The target was a thioredoxin family protein from an unclassified Algoriphagus.

Target sequence, possibly a single domain: MSTLPKTKVKILHSSCCSIFPPIREQVERVAAGKNIQVEVEELSEMKDTMLYGALRFPSLVIHGKVYSYDEYAEDEKLVALLK

Starting nanobody (VHH), numbered sequentially along the chain: QVQLVESGGGLVQAGGSLRLSCAVSGRTSSIYAIGWFRQAPGKEREFVAGIVWIVGFTYVADSAKGRFTISRDNAKNSVYLQMDSLKPEDTALYYCAAWLLGVTGPIEGPESYAYWGQGTQVTVSS

The predicted pose of the binder on its target:
């Protein structure tokens, strides 16, 4: 069977810290609740995260735009970015 | 507050090479990254390569990987695009652009960039 197109999500983590909130799990859960297919990538090395200019971490890259996670942490806000 | 001047364009045979220069002046301490974009007639502006100014990390678009190299000369405040193995499909007006510190967005996205040069024409004949 063919798969539906997946929404690509990049989670940008700070390279200085080892504690990461379970953002991948949240993204996968809220996407599943709306029948949205997602592909999640987590980046933490400076050579990768600096390509997005993020100054606050964690951040999300969705549909080519960068979002601060703290502004979109609520499930309803997060799922709106995935659509 | 930032000025960008491209040079080095011209006519070249397929398989040939050119080196483009982007001279950067003004408030260069405010620059986060420099990118090269190109636009062919009837097409949208396309990211080619970029460099994160202060650390030198580079990113090259898939269409240019293995053929184009971006580099900088901090002493001259200049960024270079070395273009090798040129193809007719590379024919375009090439722009350099400056992405300022404090702005987020992907390095390949033109909306990340605040200042743009006037462009230098590259024409590749077969």
């Amino acid at each position: 069977m063919s798969t539906l197109p997946k929404t690509k999500v990049k989670i940008l983590h700070s390279s200085c810290c080892s504690i990461f909130p379970p953002i991948r799990e949240q993204v996968e859960r809220v996407a599943a609740g709306k029948n949205i297919q997602v592909e999640v990538e987590e980046l933490s090395e400076m050579k990768d995260t600096m390509l997005y200019g993020a100054l606050r971490f964690p951040s999300l890259v969705i549909h080519g735009k960068v979002y601060s996670y703290d502004e979109y942490a609520e499930d309803e806000k997060l799922v709106a970015l995935l659509k | 507050q930032v000025q960008l001047v491209e040079s080095g364009g011209g006519l070249v045979q397929a398989g040939g090479s050119l080196r483009l220069s982007c001279a950067v002046s003004g408030r260069t301490s405010s620059i986060y990254a420099i990118g090269w974009f190109r636009q062919a007639p009837g097409k949208e502006r396309e990211f080619v390569a970029g460099i994160v100014w202060i650390v030198g990390f580079t990113y090259v678009a898939d269409s240019a990987k293995g053929r184009f190299t971006i580099s900088r000369d901090n002493a001259k405040n200049s960024v270079y695009l070395q273009m090798d193995s040129l193809k007719p499909e590379d024919t375009a007006l090439y722009y350099c652009a400056a992405w300022l510190l404090g702005v987020t967005g992907p390095i390949e996205g033109p909306e990340s960039y605040a200042y743009w040069g006037q462009g230098t024409q590259v024409t590749v004949s077969s």

All structures here were computed rather than measured, and every verdict on binding is a prediction drawn from a modeled interface.

## Variant 1: F57→G and G105→Y

In the starting design, the first incumbent, CDR2 residue F57 rested against target helix residues M46, K47 and M50, while CDR3 residue G105 made a backbone hydrogen bond with target Y52. Replacing them with glycine and tyrosine was predicted to be strongly deleterious. The variant had no reliable placement on the target. Lost nonpolar surface at 57 or crowding at 105 could each have been responsible.

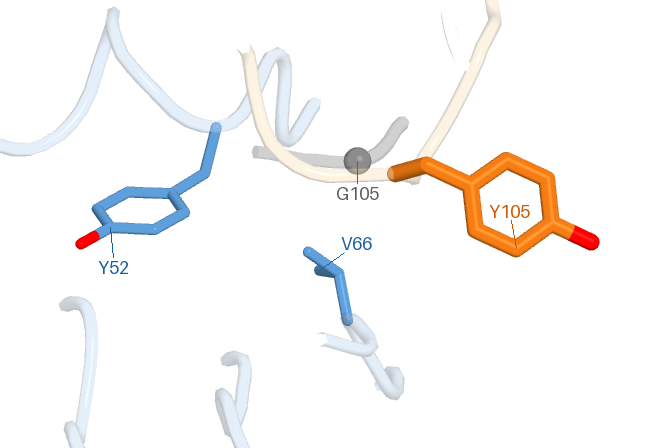
G105→Y near target Y52 and V66, overlaid on the earlier pose, with the old side chain gray, the new one orange and target residues blue. The close-ups each come from a single predicted structure, whose polar contacts are dashed; the text follows the consensus of the predictions, so the two can differ.

## Variant 2: I107→W

Binder I107, in CDR3, met target L51 through both nonpolar contact and a backbone hydrogen bond. Tryptophan here was expected to hurt binding badly, and no convincing complex emerged. Since the change kept the position hydrophobic, size or shape was the likelier problem: a broad indole may not fit where the two backbones must approach closely.

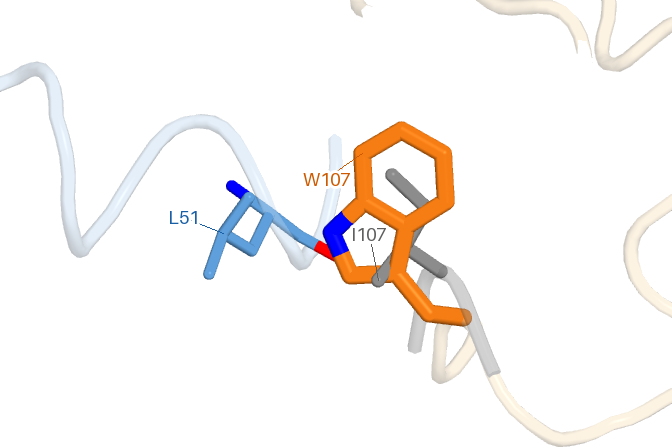
I107→W beside target L51, overlaid on the earlier pose.

## Variant 3: Y32→Q and F57→Y

Y32 in CDR1 lay against target M50 and G53 and hydrogen-bonded to the M50 backbone. It became glutamine, while binder F57, over the target helix, became tyrosine. The pair was computed to be highly unfavorable, and the binding mode became uncertain. Glutamine can donate a hydrogen bond but lacks the ring's reach and flat surface, though the added hydroxyl at 57 may also have contributed.

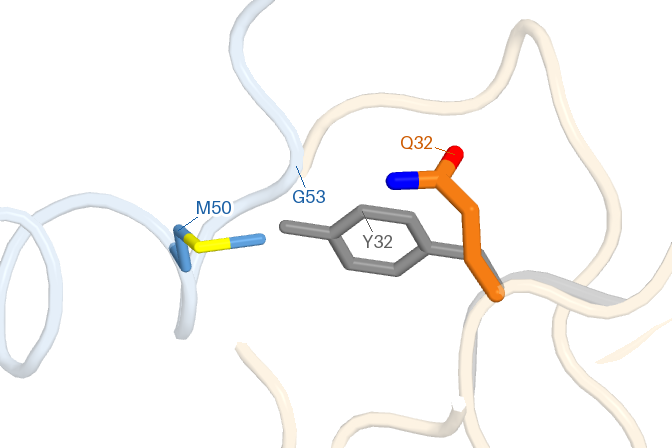
Y32→Q with target M50 and G53, overlaid on the earlier pose.

## Variant 4: Y32→F

This change removed only the hydroxyl from binder Y32, the residue hydrogen-bonded to the backbone of target M50. It was predicted to be severely deleterious, leaving no dependable docked arrangement. An aromatic ring alone was therefore insufficient. The hydroxyl's bond probably helped fix the nanobody's orientation, something nonpolar contact does less precisely.

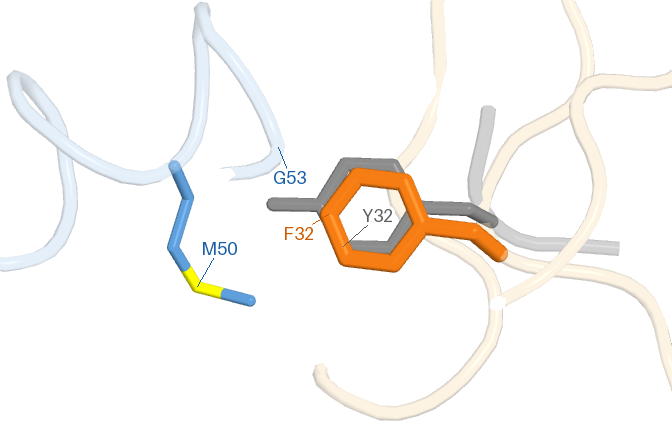
Y32→F beside target M50 and G53.

## Variant 5: F57→W and T104→L

Binder F57, against target M46, K47 and M50, was enlarged to tryptophan. CDR3 residue T104, which touched V66 on a target strand, became leucine. Together they were expected to hurt considerably, and the nanobody could not be positioned with confidence. Both changes added hydrophobic bulk, so overcrowding was plausible, but it could not be assigned to either site.

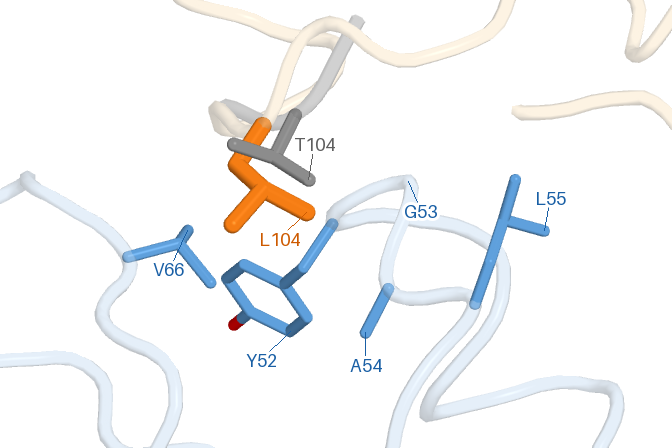
T104→L among target Y52, G53, A54, L55 and V66.

## Variant 6: T104→I and G105→L

These CDR3 neighbors contacted target V66 and the backbone of target Y52, respectively. With isoleucine and leucine in their places, the outcome was computed to be very unfavorable, and the complex was poorly defined. Isoleucine preserved threonine's branching but not its hydroxyl. Leucine put a side chain where glycine had none, possibly denying the loop the conformation needed for its backbone bond.

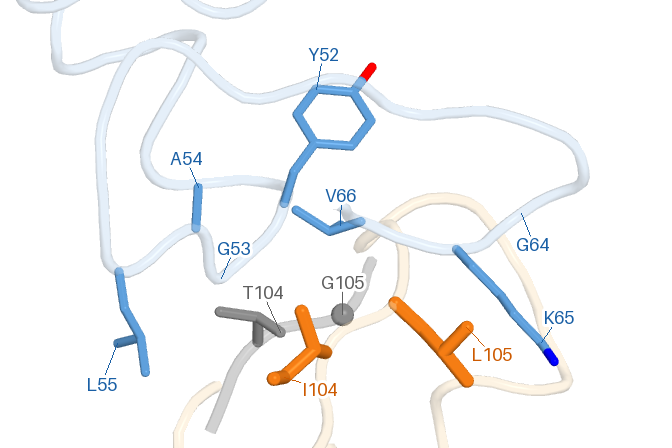
T104→I and G105→L near target Y52, G53, G64 and V66.

## Variant 7: Y32→N and G102→I

Asparagine replaced binder Y32 at target M50 and G53, and isoleucine replaced G102, a CDR3 residue that only grazed target L55. A large deleterious effect was predicted, with no trustworthy binding geometry. Asparagine was probably too short to reproduce the tyrosine's hydrogen bond. That could have been enough, so little was learned about position 102.

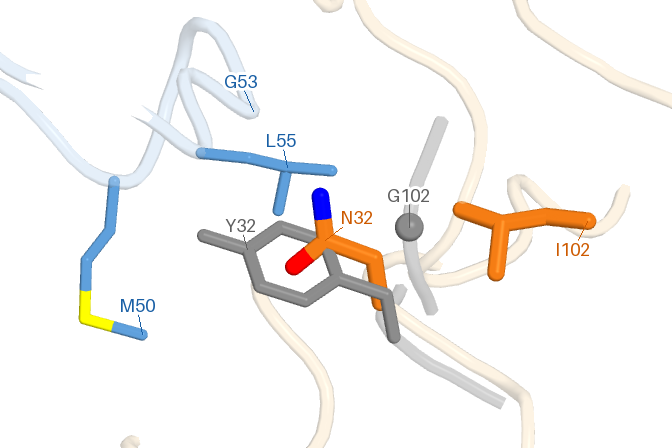
Y32→N and G102→I with target M50, G53 and L55.

## Variant 8: V52→I

Binder V52, in CDR2, sat against target M50. Lengthening it to isoleucine was predicted to be beneficial, and this variant became the incumbent. I52 still contacted M50 and acquired no new partner. The extra carbon probably filled the space beside the flexible methionine more completely while preserving valine's branched, nonpolar character.

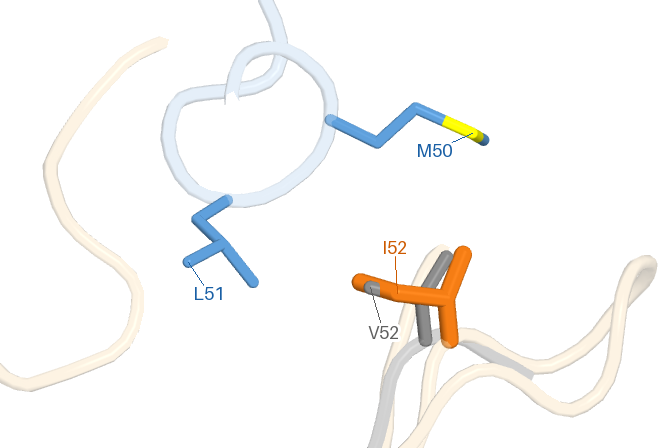
V52→I near target M50 and L51.

## Variant 9: V55→Y and W99→L

On the I52 background, CDR2 residue V55, another partner of target M50, became tyrosine. CDR3 residue W99, which spanned target L51, Y52 and G53, became leucine. These changes were expected to hurt greatly, and no credible complex remained. Leucine probably could not cover the stretch that the indole had, while tyrosine may have crowded M50.

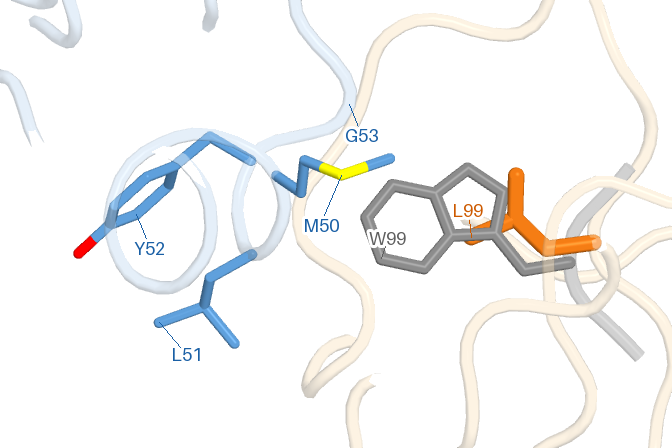
W99→L with target M50, L51, Y52 and G53.

## Variant 10: F57→D and G109→Y

Aspartate replaced binder F57 over target M46, K47 and M50, and tyrosine replaced CDR3 residue G109, which had no persistent target contact. The combination was computed to be strongly unfavorable. Y109 reached target G64, but D57 merely brushed M50, and binder Y32 lost its packing against that methionine. Aspartate made no contact with K47 despite their opposite charges, suggesting that this patch called for nonpolar surface more than a countercharge.

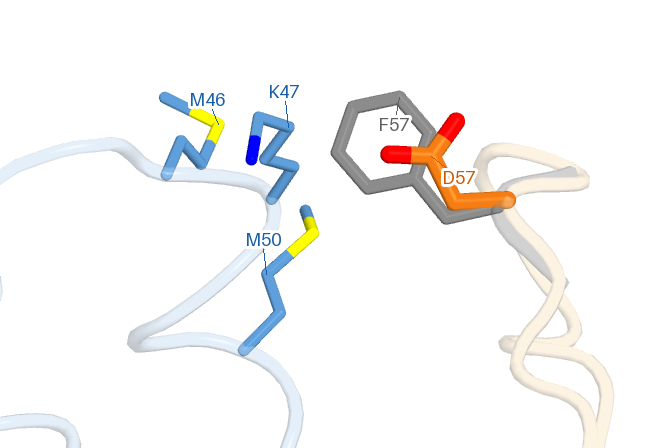
F57→D beside target M46, K47 and M50.

## Variant 11: W99→R and S112→T

Binder W99 gave up its place over target L51, Y52 and G53 to arginine, and S112, a CDR3 residue without steady target contact, became threonine. The prediction was markedly deleterious. R99 only skimmed the tryptophan's former partners, and T112 stayed uninvolved. Binder Y59 gained contact with target K47, including a hydrogen bond to its backbone, but binder I52 lost M50. The nanobody may have shifted once a flexible, charged chain replaced the rigid indole, and the new bond did not compensate.

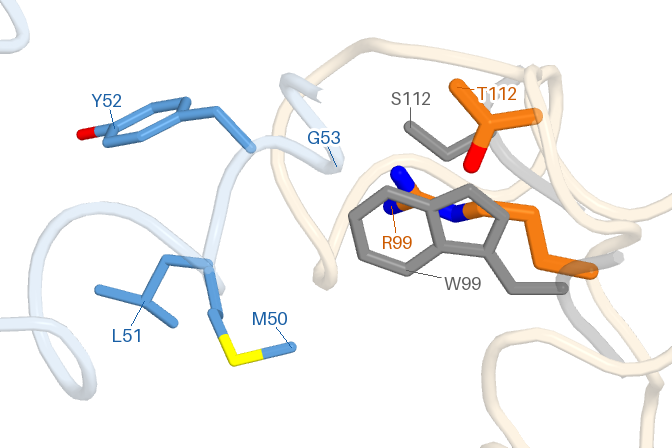
W99→R and S112→T, with target M50, L51, Y52 and G53.

## Variant 12: F57→I and G109→Y

Binder F57, on target M46, K47 and M50, became isoleucine, and the non-contacting G109 again became tyrosine. This pairing was expected to help, and it joined I52 in a new incumbent. I57 kept M46 and K47 while relinquishing M50. Y109 settled against target loop residue G64, where the lack of a side chain can let a ring approach the backbone, and binder P106 regained a G64 contact present in the starting design.

Only residue 57 distinguished this variant from variant 10, so isoleucine was clearly preferred to aspartate, probably for its nonpolar surface. Whether the gain over the previous incumbent came from I57, Y109 or both remained unresolved.

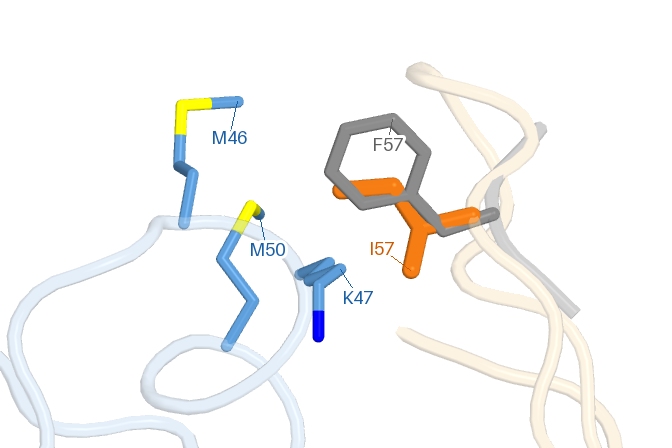
F57→I beside target M46, K47 and M50.

## Variant 13: Y32→L and W99→F

Leucine replaced binder Y32 at target M50 and G53, and phenylalanine replaced binder W99 along target L51, Y52 and G53. The result was computed to be highly unfavorable, and the docking was no longer reliable. Both new residues were hydrophobic, but leucine could not supply the hydrogen bond to M50 and phenylalanine offered a smaller face. The lost bond alone might have accounted for the result.

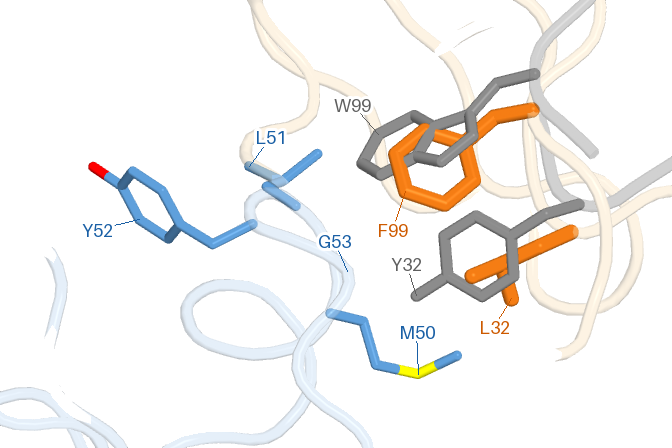
Y32→L and W99→F with target M50, L51, Y52 and G53.

## Variant 14: Y32→M and G102→T

Binder Y32, hydrogen-bonded to target M50, became methionine, while G102, which had no consistent target contact in this incumbent, became threonine. This variant was expected to hurt binding severely and yielded no well-defined complex. Methionine lacked both ring and hydroxyl, so the outcome fit a specific need for tyrosine, although an effect of threonine on the CDR3 loop could not be excluded.

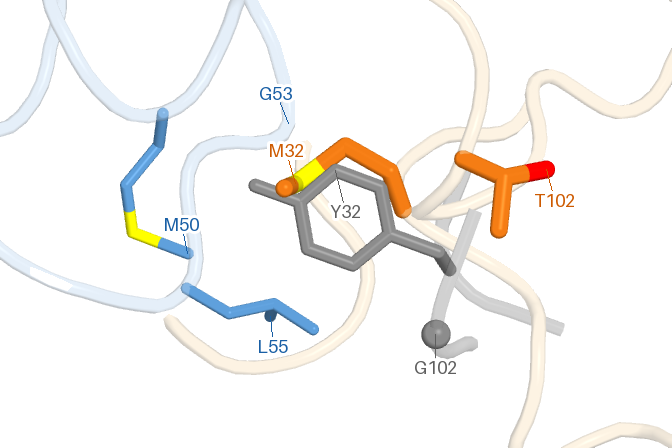
Y32→M and G102→T near target M50, G53 and L55.

## Variant 15: L101→R and S112→I

Neither L101 nor S112, both in CDR3, made lasting contact with the target. Changing them to arginine and isoleucine was predicted to be beneficial, and both were carried into the next incumbent. The new residues also made no steady contact, so the interface did not explain the gain. An indirect effect on loop conformation was possible, but neither change could be credited separately.

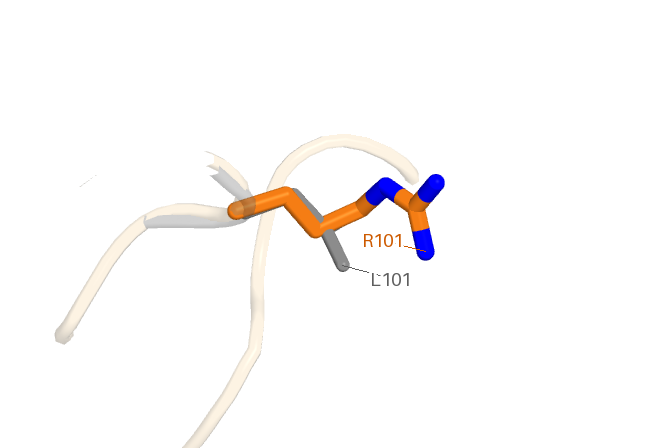
L101→R, with no target residue close enough to be drawn.

## Variant 16: G105→K and I107→T

Binder G105 and I107 formed backbone hydrogen bonds with target Y52 and L51, respectively, and I107 also leaned on L51. Lysine and threonine at these positions were computed to be very unfavorable, and the placement on the target became doubtful. Although backbone bonds need no particular side chain in principle, lysine may have obstructed the close approach, and threonine offered L51 less nonpolar surface.

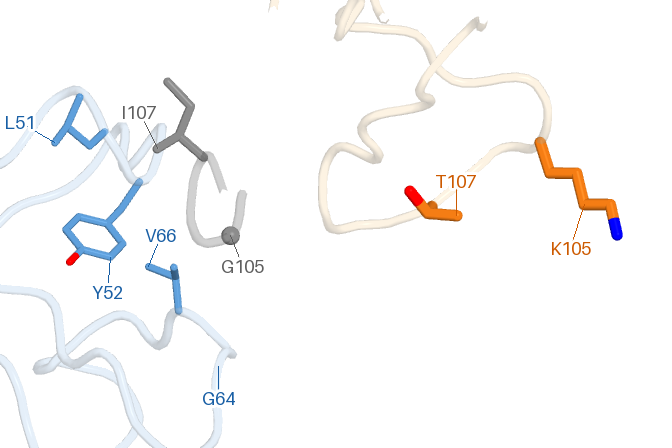
G105→K and I107→T near target L51, Y52, G64 and V66, overlaid on the earlier pose.

## Variant 17: I57→W and W99→M

Binder I57, against target M46 and K47, became tryptophan, and binder W99, across target L51, Y52 and G53, became methionine. The pair was predicted to be strongly deleterious. W57 retained M46 and K47 and added M50, showing that a large ring could be accommodated there in the model. M99, however, kept only a faint touch on G53. The lost coverage of L51 and Y52 was the likelier cause, in keeping with the other replacements of W99.

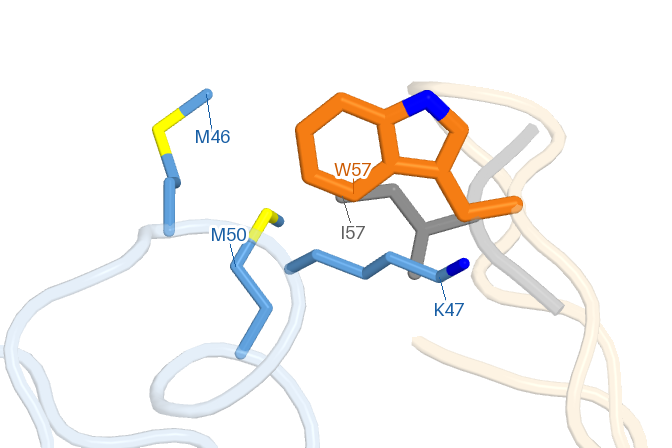
I57→W beside target M46, K47 and M50.

## Variant 18: I52→E and P106→R

Glutamate replaced binder I52 beside target M50, and arginine replaced CDR3 residue P106, which nestled against target Y52 and G64. These changes were expected to hurt substantially, and no dependable complex was obtained. Each put a charge where a nonpolar side chain had fitted. Removing proline may also have loosened the loop between its backbone bonds at 105 and 107.

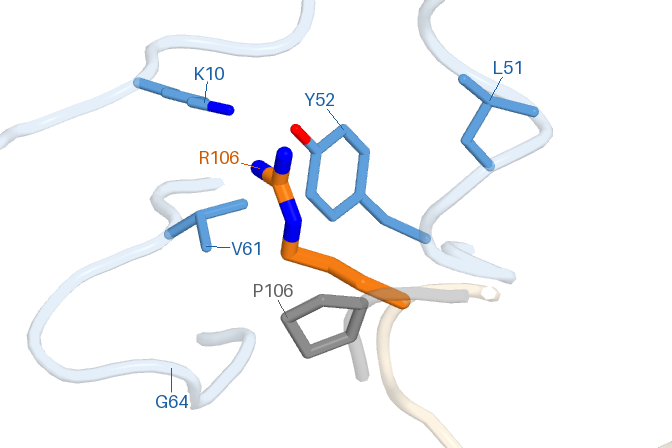
P106→R near target L51, Y52 and G64, overlaid on the earlier pose.

## The final design

The best design overall was variant 15, carrying V52→I, F57→I, L101→R, G109→Y and S112→I. It was predicted to bind far better than the starting nanobody, with a confidently modeled interface.

Final sequence: QVQLVESGGGLVQAGGSLRLSCAVSGRTSSIYAIGWFRQAPGKEREFVAGIIWIVGITYVADSAKGRFTISRDNAKNSVYLQMDSLKPEDTALYYCAAWLRGVTGPIEYPEIYAYWGQGTQVTVSS

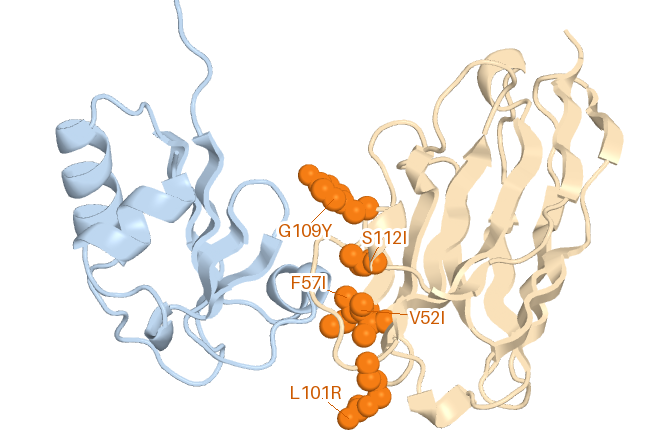
The final complex, with the target pale blue, the binder pale orange and side chains that differ from the start as orange spheres.

## What this target wants

The predictions favored a largely nonpolar interface around target M50, L51 and Y52, held in register by hydrogen bonds to their backbone. At binder position 32 they favored tyrosine, since losing just the hydroxyl was highly unfavorable. Tryptophan at 99 appeared to provide the breadth needed to cover target L51 through G53. Every variant replacing it fared much worse, though each carried a second change.

In CDR2, the predictions favored nonpolar side chains of moderate size: isoleucine over valine at 52, and isoleucine over aspartate at 57. V55 and Y59 remained against target M50 and L51. In CDR3, they favored keeping T104, G105, P106 and I107, with glycine's compactness and proline's rigidity plausibly supporting the backbone bonds. Only I107 was changed alone, and it did not tolerate tryptophan.

The predicted gains came from a small enlargement beside M50, from I57 together with Y109 at target G64, and from the unexplained pairing of R101 and I112. The changes to avoid, on this computed evidence, were removing the Y32 hydroxyl, replacing W99, adding bulk along binder residues 104 to 107, and introducing charge at the nonpolar contacts.